Recognition of ribosomal protein uL29 by an antibody Fv

The target was the large ribosomal subunit protein uL29 from Chloroflexota: MTDIGKVRELSDTELEQALRDAKQDLWSARFALSTRQLNDTSTIPQTRRRIARILTVQRERLTPQAASATRKSA

The starting Fv had these VH and VL chains: VH: DVQLQESGPGLVKPSQSLSLTCSVTGYSITSLFNWNWIRQFPGNKLEWMGYIDYRGYTSYNPSLKNRVSITRDTSKNQFFLKLNSVTAEDTARYYCTRPGYSSSYWGQGTLVTVSA VL: DIVMTQSQKFMSTSVGDRVSITCKASQNDDGEVAWYQQKPGQSPKLLIYSTSRRHTGVPDRFTGSGSGTDFTLTINNMKSEDLADYFCQQKNVNSITFGAGTKLELK

This is the structural model for those sequences.
Amino acid sequence: MTDIGKVRELSDTELEQALRDAKQDLWSARFALSTRQLNDTSTIPQTRRRIARILTVQRERLTPQAASATRKSA
Amino acid sequence: DVQLQESGPGLVKPSQSLSLTCSVTGYSITSLFNWNWIRQFPGNKLEWMGYIDYRGYTSYNPSLKNRVSITRDTSKNQFFLKLNSVTAEDTARYYCTRPGYSSSYWGQGTLVTVSA
Amino acid sequence: DIVMTQSQKFMSTSVGDRVSITCKASQNDDGEVAWYQQKPGQSPKLLIYSTSRRHTGVPDRFTGSGSGTDFTLTINNMKSEDLADYFCQQKNVNSITFGAGTKLELK
């Protein structure tokens, strides 16, 4: 299971490729489950978590300083 | 943390093949990232040669005219460069690298001289 | 294929100067642009990524800017330790391309 720290090191191109790969893995795992060929059922939730981490990093790059900036407000 | 180390012969004769190994510690080459070879010529010009990605797929610089291949041994956490039909123009310092968004890891580089 | 052009191979400068190194991409493909610093006997070191973001530990005097096809690395208050070769780099889906480099020298 890849932690989010390493996902944050991916280039934008690598991040998009990893997302496409993870979505394909999820589809394949769901197909294997529906045909009773999936031996390790933890594959589906693990792949969903991987997708969620990738999406989280993509969102962070769209708003990189909004959540972590030191604010000075009245 | 992630470390990369090149190894291989420093002298290769023209028309032979150049073969190098990159040994990676601190991260599995099957987990994420593209695992790259980059060379630097006399005069400091840098040329990207290609990568093998975490799933084992490759992409190569088309200017190398299909002379290059990159493979891996996942059990040793190593990836390899092979460059066929070398000439003196292939004399360079060869680096294995893991580029990324906010970080970039490079080996120390290994000099390969192509000479009779 | 993208070509990254650094039109100045050498730049003469003095300590304390503001120095701007330029890099032009042959086309705008929204690839990632980075800048590397290399001193003699060392591997290239990442300086700027994503056009304008400093790598960890890079001093504030280094700034990156640009958009489209035109990119600039600026060194404010140049110091003697900044004398080095500087390379721009673009990454896209299938490739990595470097500029030919710009060497900073003392006047």

The site lay mainly on two helices near the target's N terminus and the Leu10–Ser11 loop between them. It was rich in acidic residues, including Glu9, Asp12, Glu14, Asp21 and Asp25. Below, binder residues carry VH or VL, all others belong to the target, and numbering is sequential along each chain. Each trial was compared with the parent, the best design up to that point. All structures and outcomes are computed predictions, untested by experiment.

The first trial was VH Ser102Asp + VL Val93Ile. The serine grazed Arg8 and Glu9, and the valine grazed Thr13. The predicted verdict was a loss, and no reliable binding pose emerged. A carboxylate beside Glu9 may have been repelled, although the larger isoleucine could also have been responsible.

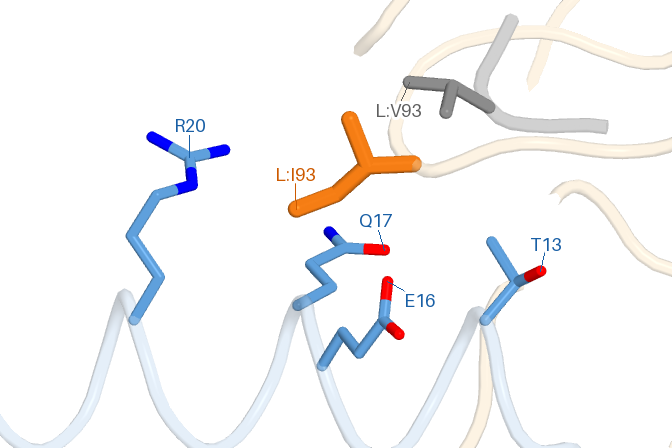
VL Val93Ile near target Thr13, Glu16, Gln17 and Arg20, with the old side chain gray, the new one orange and the target's residues blue. These views use one predicted model apiece and draw its polar contacts as dashes; the text counts only contacts that most of the models share.

VH Gly100Lys replaced a glycine that lay lightly against Glu9, Ser11 and Glu14. In the model, this form performed worse than the parent and could not be placed with confidence. Lysine would complement the nearby acids, so the likelier difficulty was a lack of room or a backbone shape that needed glycine.

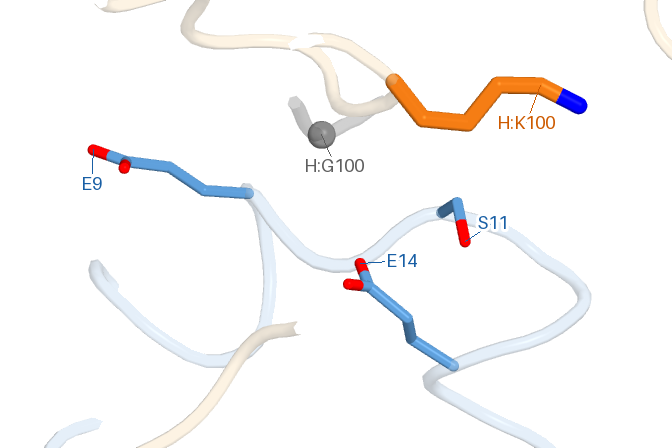
VH Gly100Lys laid onto the parent's pose, with target Glu9, Ser11 and Glu14.

VL Glu32Tyr changed a glutamate that rested on Asp12 and hydrogen-bonded to its backbone, despite their like charges. The model suggested diminished binding and gave no dependable pose. The hydrogen bond, or the fit of a flexible side chain, may have mattered more than relief from repulsion.

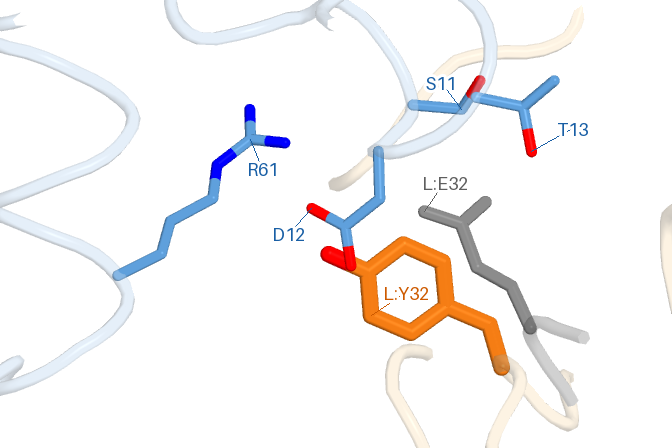
VL Glu32Tyr laid onto the parent's pose, with target Ser11, Asp12, Thr13 and Arg61.

VH Leu32Asp put a charge in place of a leucine that packed against Thr2, Lys6, Val7 and Leu10. It roughly tied with the parent on predicted binding, and the parent was retained. The Fv adopted a different pose, with the aspartate hydrogen-bonded to Thr13 and the backbone of Asp12 and Thr13, close to Asp12's negative charge. The tie therefore did not show that the original hydrophobic patch accepted an acid.

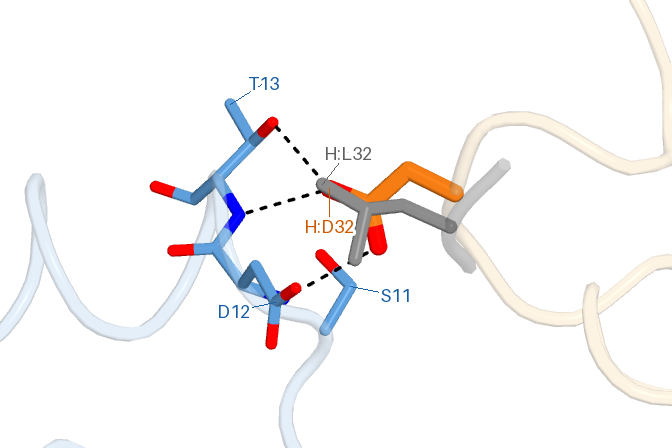
VH Leu32Asp with target Ser11, Asp12 and Thr13, the old binder laid onto the new pose.

VH Tyr54Trp altered a tyrosine that hydrogen-bonded to Asp21. Recognition was expected to deteriorate, and the binding geometry became uncertain. Tryptophan also has a hydrogen-bond donor, but its bulkier ring probably could not present it where the tyrosine hydroxyl had been.

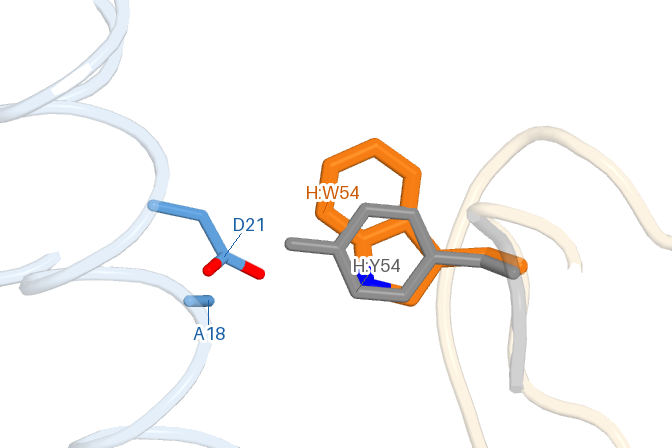
VH Tyr54Trp laid onto the parent's pose, with target Ala18 and Asp21.

Next came VH Phe33His + VH Tyr101Arg. The phenylalanine packed against Lys6, Glu9 and Leu10, while the tyrosine leaned on Arg61 and formed a backbone-to-backbone hydrogen bond with Glu9. The computed verdict was a gain, and this design became the parent. The histidine kept the packing on Glu9 and Leu10, left Lys6, and both touched and hydrogen-bonded to Glu14. The arginine preserved the backbone bond and added a salt bridge to Asp12, although it lay against the like-charged Arg61. Elsewhere, VH Asp53 came close to Asp21. Both new side chains offered donors to target carboxylates, a plausible source of the gain, but their shares could not be separated.

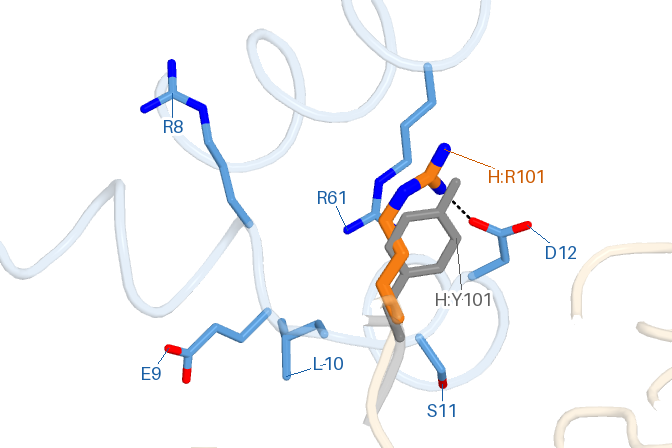
VH Tyr101Arg with target Glu9, Asp12, Arg61 and neighboring residues.

VH Arg55Asn + VH Arg101Tyr exchanged two arginines, the first salt-bridged to Asp21 and Asp25 and the second to Asp12. This form was predicted to perform far worse than the parent, and it had no credible pose. Neutral replacements could not form those salt bridges, which probably weakened the hold on both acidic regions.

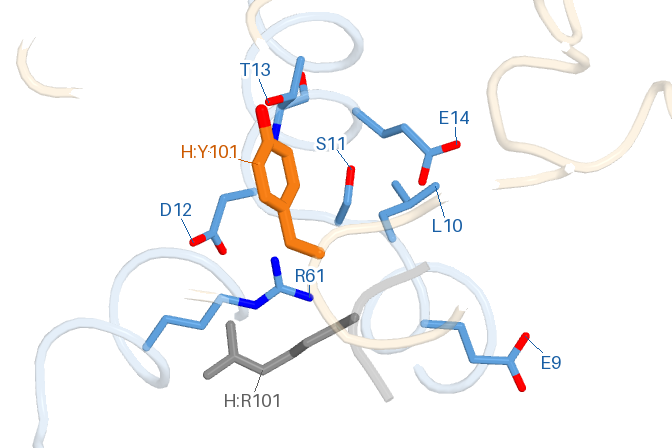
VH Arg101Tyr laid onto the parent's pose, with target Glu9, Asp12, Arg61 and neighboring residues.

VL Ser50Leu enlarged a residue that only brushed Asp12. According to the model, binding was greatly diminished, and no pose was well supported. So light a contact explained little, though a hydrophobic branch might have crowded Asp12 or shielded its charge from water.

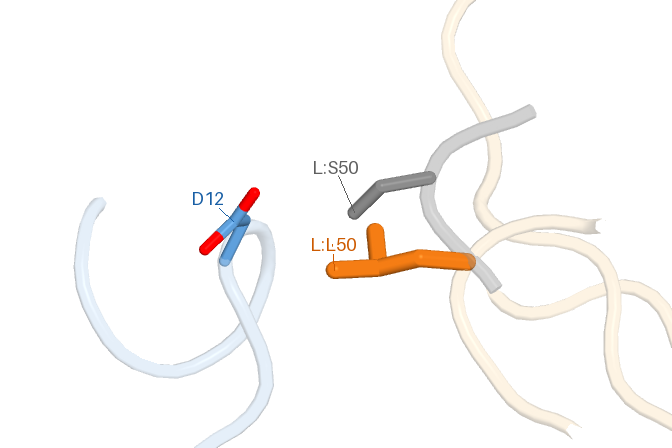
VL Ser50Leu beside target Asp12.

In VH Leu32Pro + VH Gly100Ser, the leucine had covered Lys6, Val7 and Leu10, and the glycine had skirted the stretch from Glu9 to Ser11 and Glu14. The pair lost heavily to the parent on predicted binding, leaving the pose unresolved. Proline could have reduced the packing and constrained its loop, while even serine might have been too large for the glycine's place.

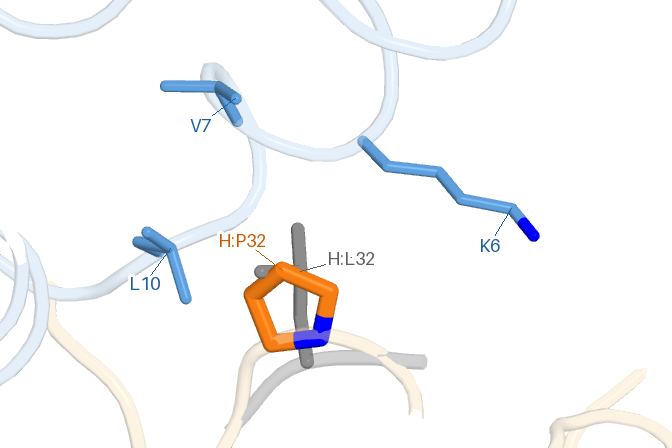
VH Leu32Pro laid onto the parent's pose, with target Lys6, Val7 and Leu10.

VH His33Arg + VH Arg55Asn + VH Arg101Tyr + VL Glu32Phe changed the histidine bonded to Glu14, both salt-bridging arginines tested earlier, and the glutamate then hydrogen-bonded to Asp12 and Thr13. Recognition was forecast to worsen, with no trustworthy placement of the Fv. The loss of polar partners was a likely cause. The decline was smaller than with the two arginine replacements alone, which the contacts did not explain.

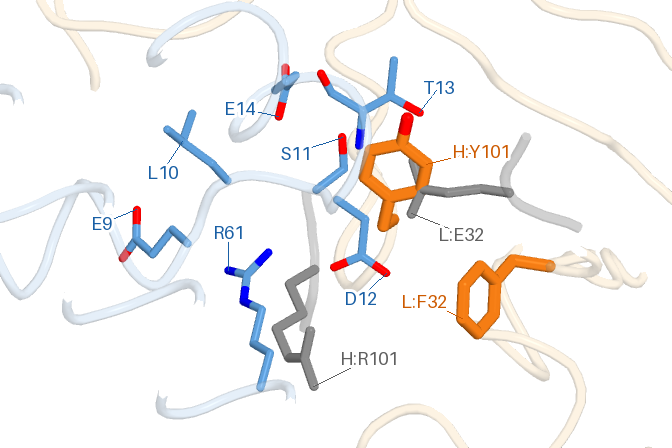
VH Arg101Tyr + VL Glu32Phe laid onto the parent's pose, with target Glu9 through Glu14 and Arg61.

VH His33Asn + VH Gly100Ile altered two residues facing Glu9, Leu10 and Glu14, the histidine closely and the glycine marginally. The prediction was a large loss, without a settled pose. Asparagine could donate a hydrogen bond but lacked the ring's packing surface, and isoleucine brought bulk where there may have been no space. Either could have been decisive.

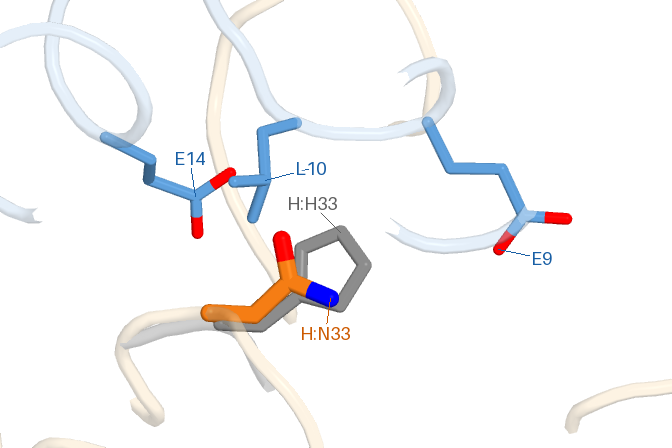
VH His33Asn laid onto the parent's pose, with target Glu9, Leu10 and Glu14.

VH His33Tyr + VH Pro99Gln replaced the same histidine and a proline at the edge of Glu14. The modelled variant performed much worse than the parent and lacked a convincing pose. The longer tyrosine may have spoiled the hydrogen bond to Glu14, or glutamine may have disturbed the CDR-H3 loop.

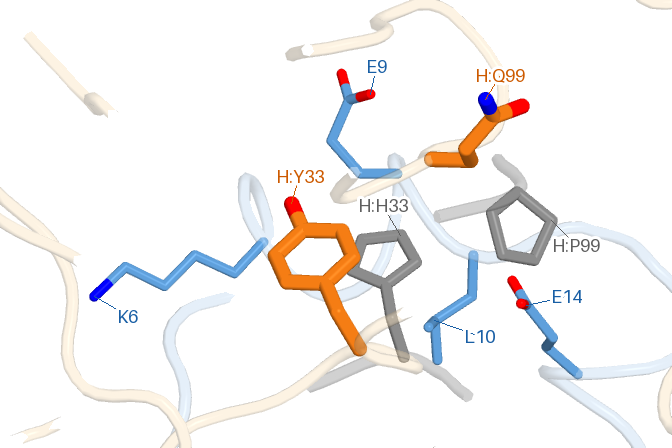
VH His33Tyr + VH Pro99Gln with target Lys6, Glu9, Leu10 and Glu14.

The next trial combined VH Leu32Lys + VH Arg55Gln + VH Gly100Asp + VL Ser50Gly. These positions had supplied packing on Lys6, Val7 and Leu10, salt bridges to Asp21 and Asp25, and glancing contacts around Glu9 and Asp12, respectively. The model indicated sharply diminished binding and could not position the Fv reliably. Lysine near Lys6, aspartate among glutamates and the missing salt bridges were all possible causes.

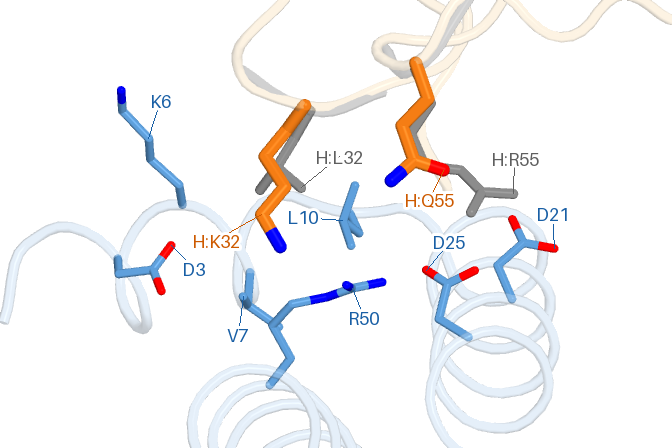
VH Leu32Lys + VH Arg55Gln laid onto the parent's pose, with target Lys6, Val7, Leu10, Asp21 and Asp25.

Another combination was VH Asn34His + VH Asp53Asn + VH Ser103Leu + VL Val93Thr. In the parent, the asparagine made a backbone hydrogen bond to Glu14, the aspartate sat near Asp21, the serine had no steady target contact, and the valine touched Arg20. The variant won on predicted binding and became the parent. The histidine retained the backbone bond and added packing on Glu14, while the other new residues made no persistent contact. That packing and the removal of a negative charge near Asp21 may both have helped, but no mutation was tested alone.

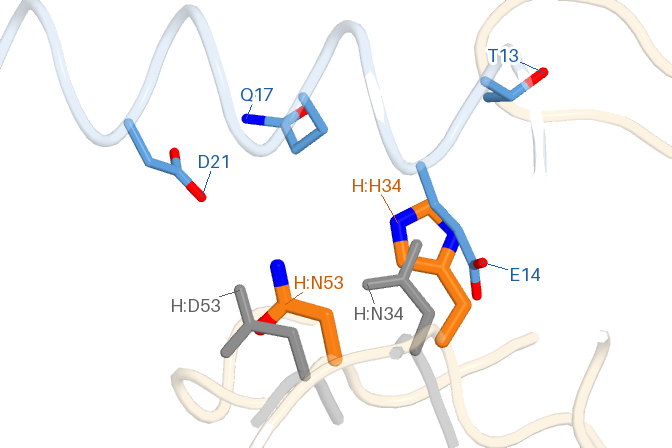
VH Asn34His + VH Asp53Asn with target Thr13, Glu14, Gln17 and Asp21.

VH Pro99Leu replaced a proline that by then packed against Glu14. Recognition was predicted to improve, and the mutation was kept. The leucine itself only grazed Ser11 and Glu14. However, VH Asn53 gained a hydrogen bond to Gln17, VH Leu103 met Glu9 and VL Glu32 met Ser11, while VH Leu32 left Thr2 and VL Lys91 left Thr13. The benefit was probably indirect, with the loops reseating once proline's constraint was lifted. Glutamine had fared differently here, but in another parent and alongside a second mutation.

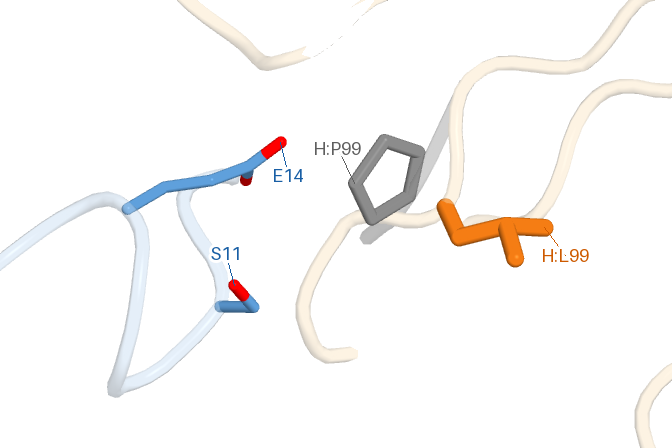
VH Pro99Leu with target Ser11 and Glu14.

The best design overall carried VH Phe33His + VH Asn34His + VH Asp53Asn + VH Pro99Leu + VH Tyr101Arg + VH Ser103Leu + VL Val93Thr. It was predicted to bind far better than the starting Fv, with moderate confidence in the interface.

Its sequences were: VH: DVQLQESGPGLVKPSQSLSLTCSVTGYSITSLHHWNWIRQFPGNKLEWMGYINYRGYTSYNPSLKNRVSITRDTSKNQFFLKLNSVTAEDTARYYCTRLGRSLSYWGQGTLVTVSA VL: DIVMTQSQKFMSTSVGDRVSITCKASQNDDGEVAWYQQKPGQSPKLLIYSTSRRHTGVPDRFTGSGSGTDFTLTINNMKSEDLADYFCQQKNTNSITFGAGTKLELK

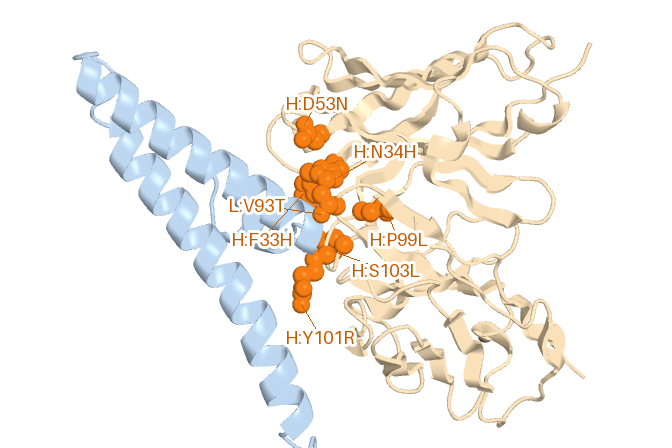
The final complex, with the target pale blue, the binder pale orange and side chains that differ from the start as orange spheres.

The predictions favored a binder that met the target's acids with well-placed positive charges and hydrogen-bond donors. Arginines at VH 55, 98 and 101 paired with Asp21 and Asp25, Glu9, and Asp12, respectively. Histidines at VH 33 and 34 enclosed Glu14, VH Tyr54 bonded to Asp21, and VH His34 and VH Asn53 bonded to Gln17. VH Tyr27 and VH Leu32 provided nonpolar packing around Lys6 and Leu10, while VL Glu32 and VL Asn92 held Asp12 and Thr13 through hydrogen bonds involving backbone atoms. Leucine was preferred to proline at VH 99.

The predictions disfavored replacing VH Gly100, enlarging VL Ser50 to leucine, and substituting larger aromatic rings for VH Tyr54 or VL Glu32. On evidence from combined mutations only, they also argued against losing VH His33, VH Arg55 or VH Arg101, and against adding acids to CDR-H3. Positive charge appeared useful only where the side chain fitted.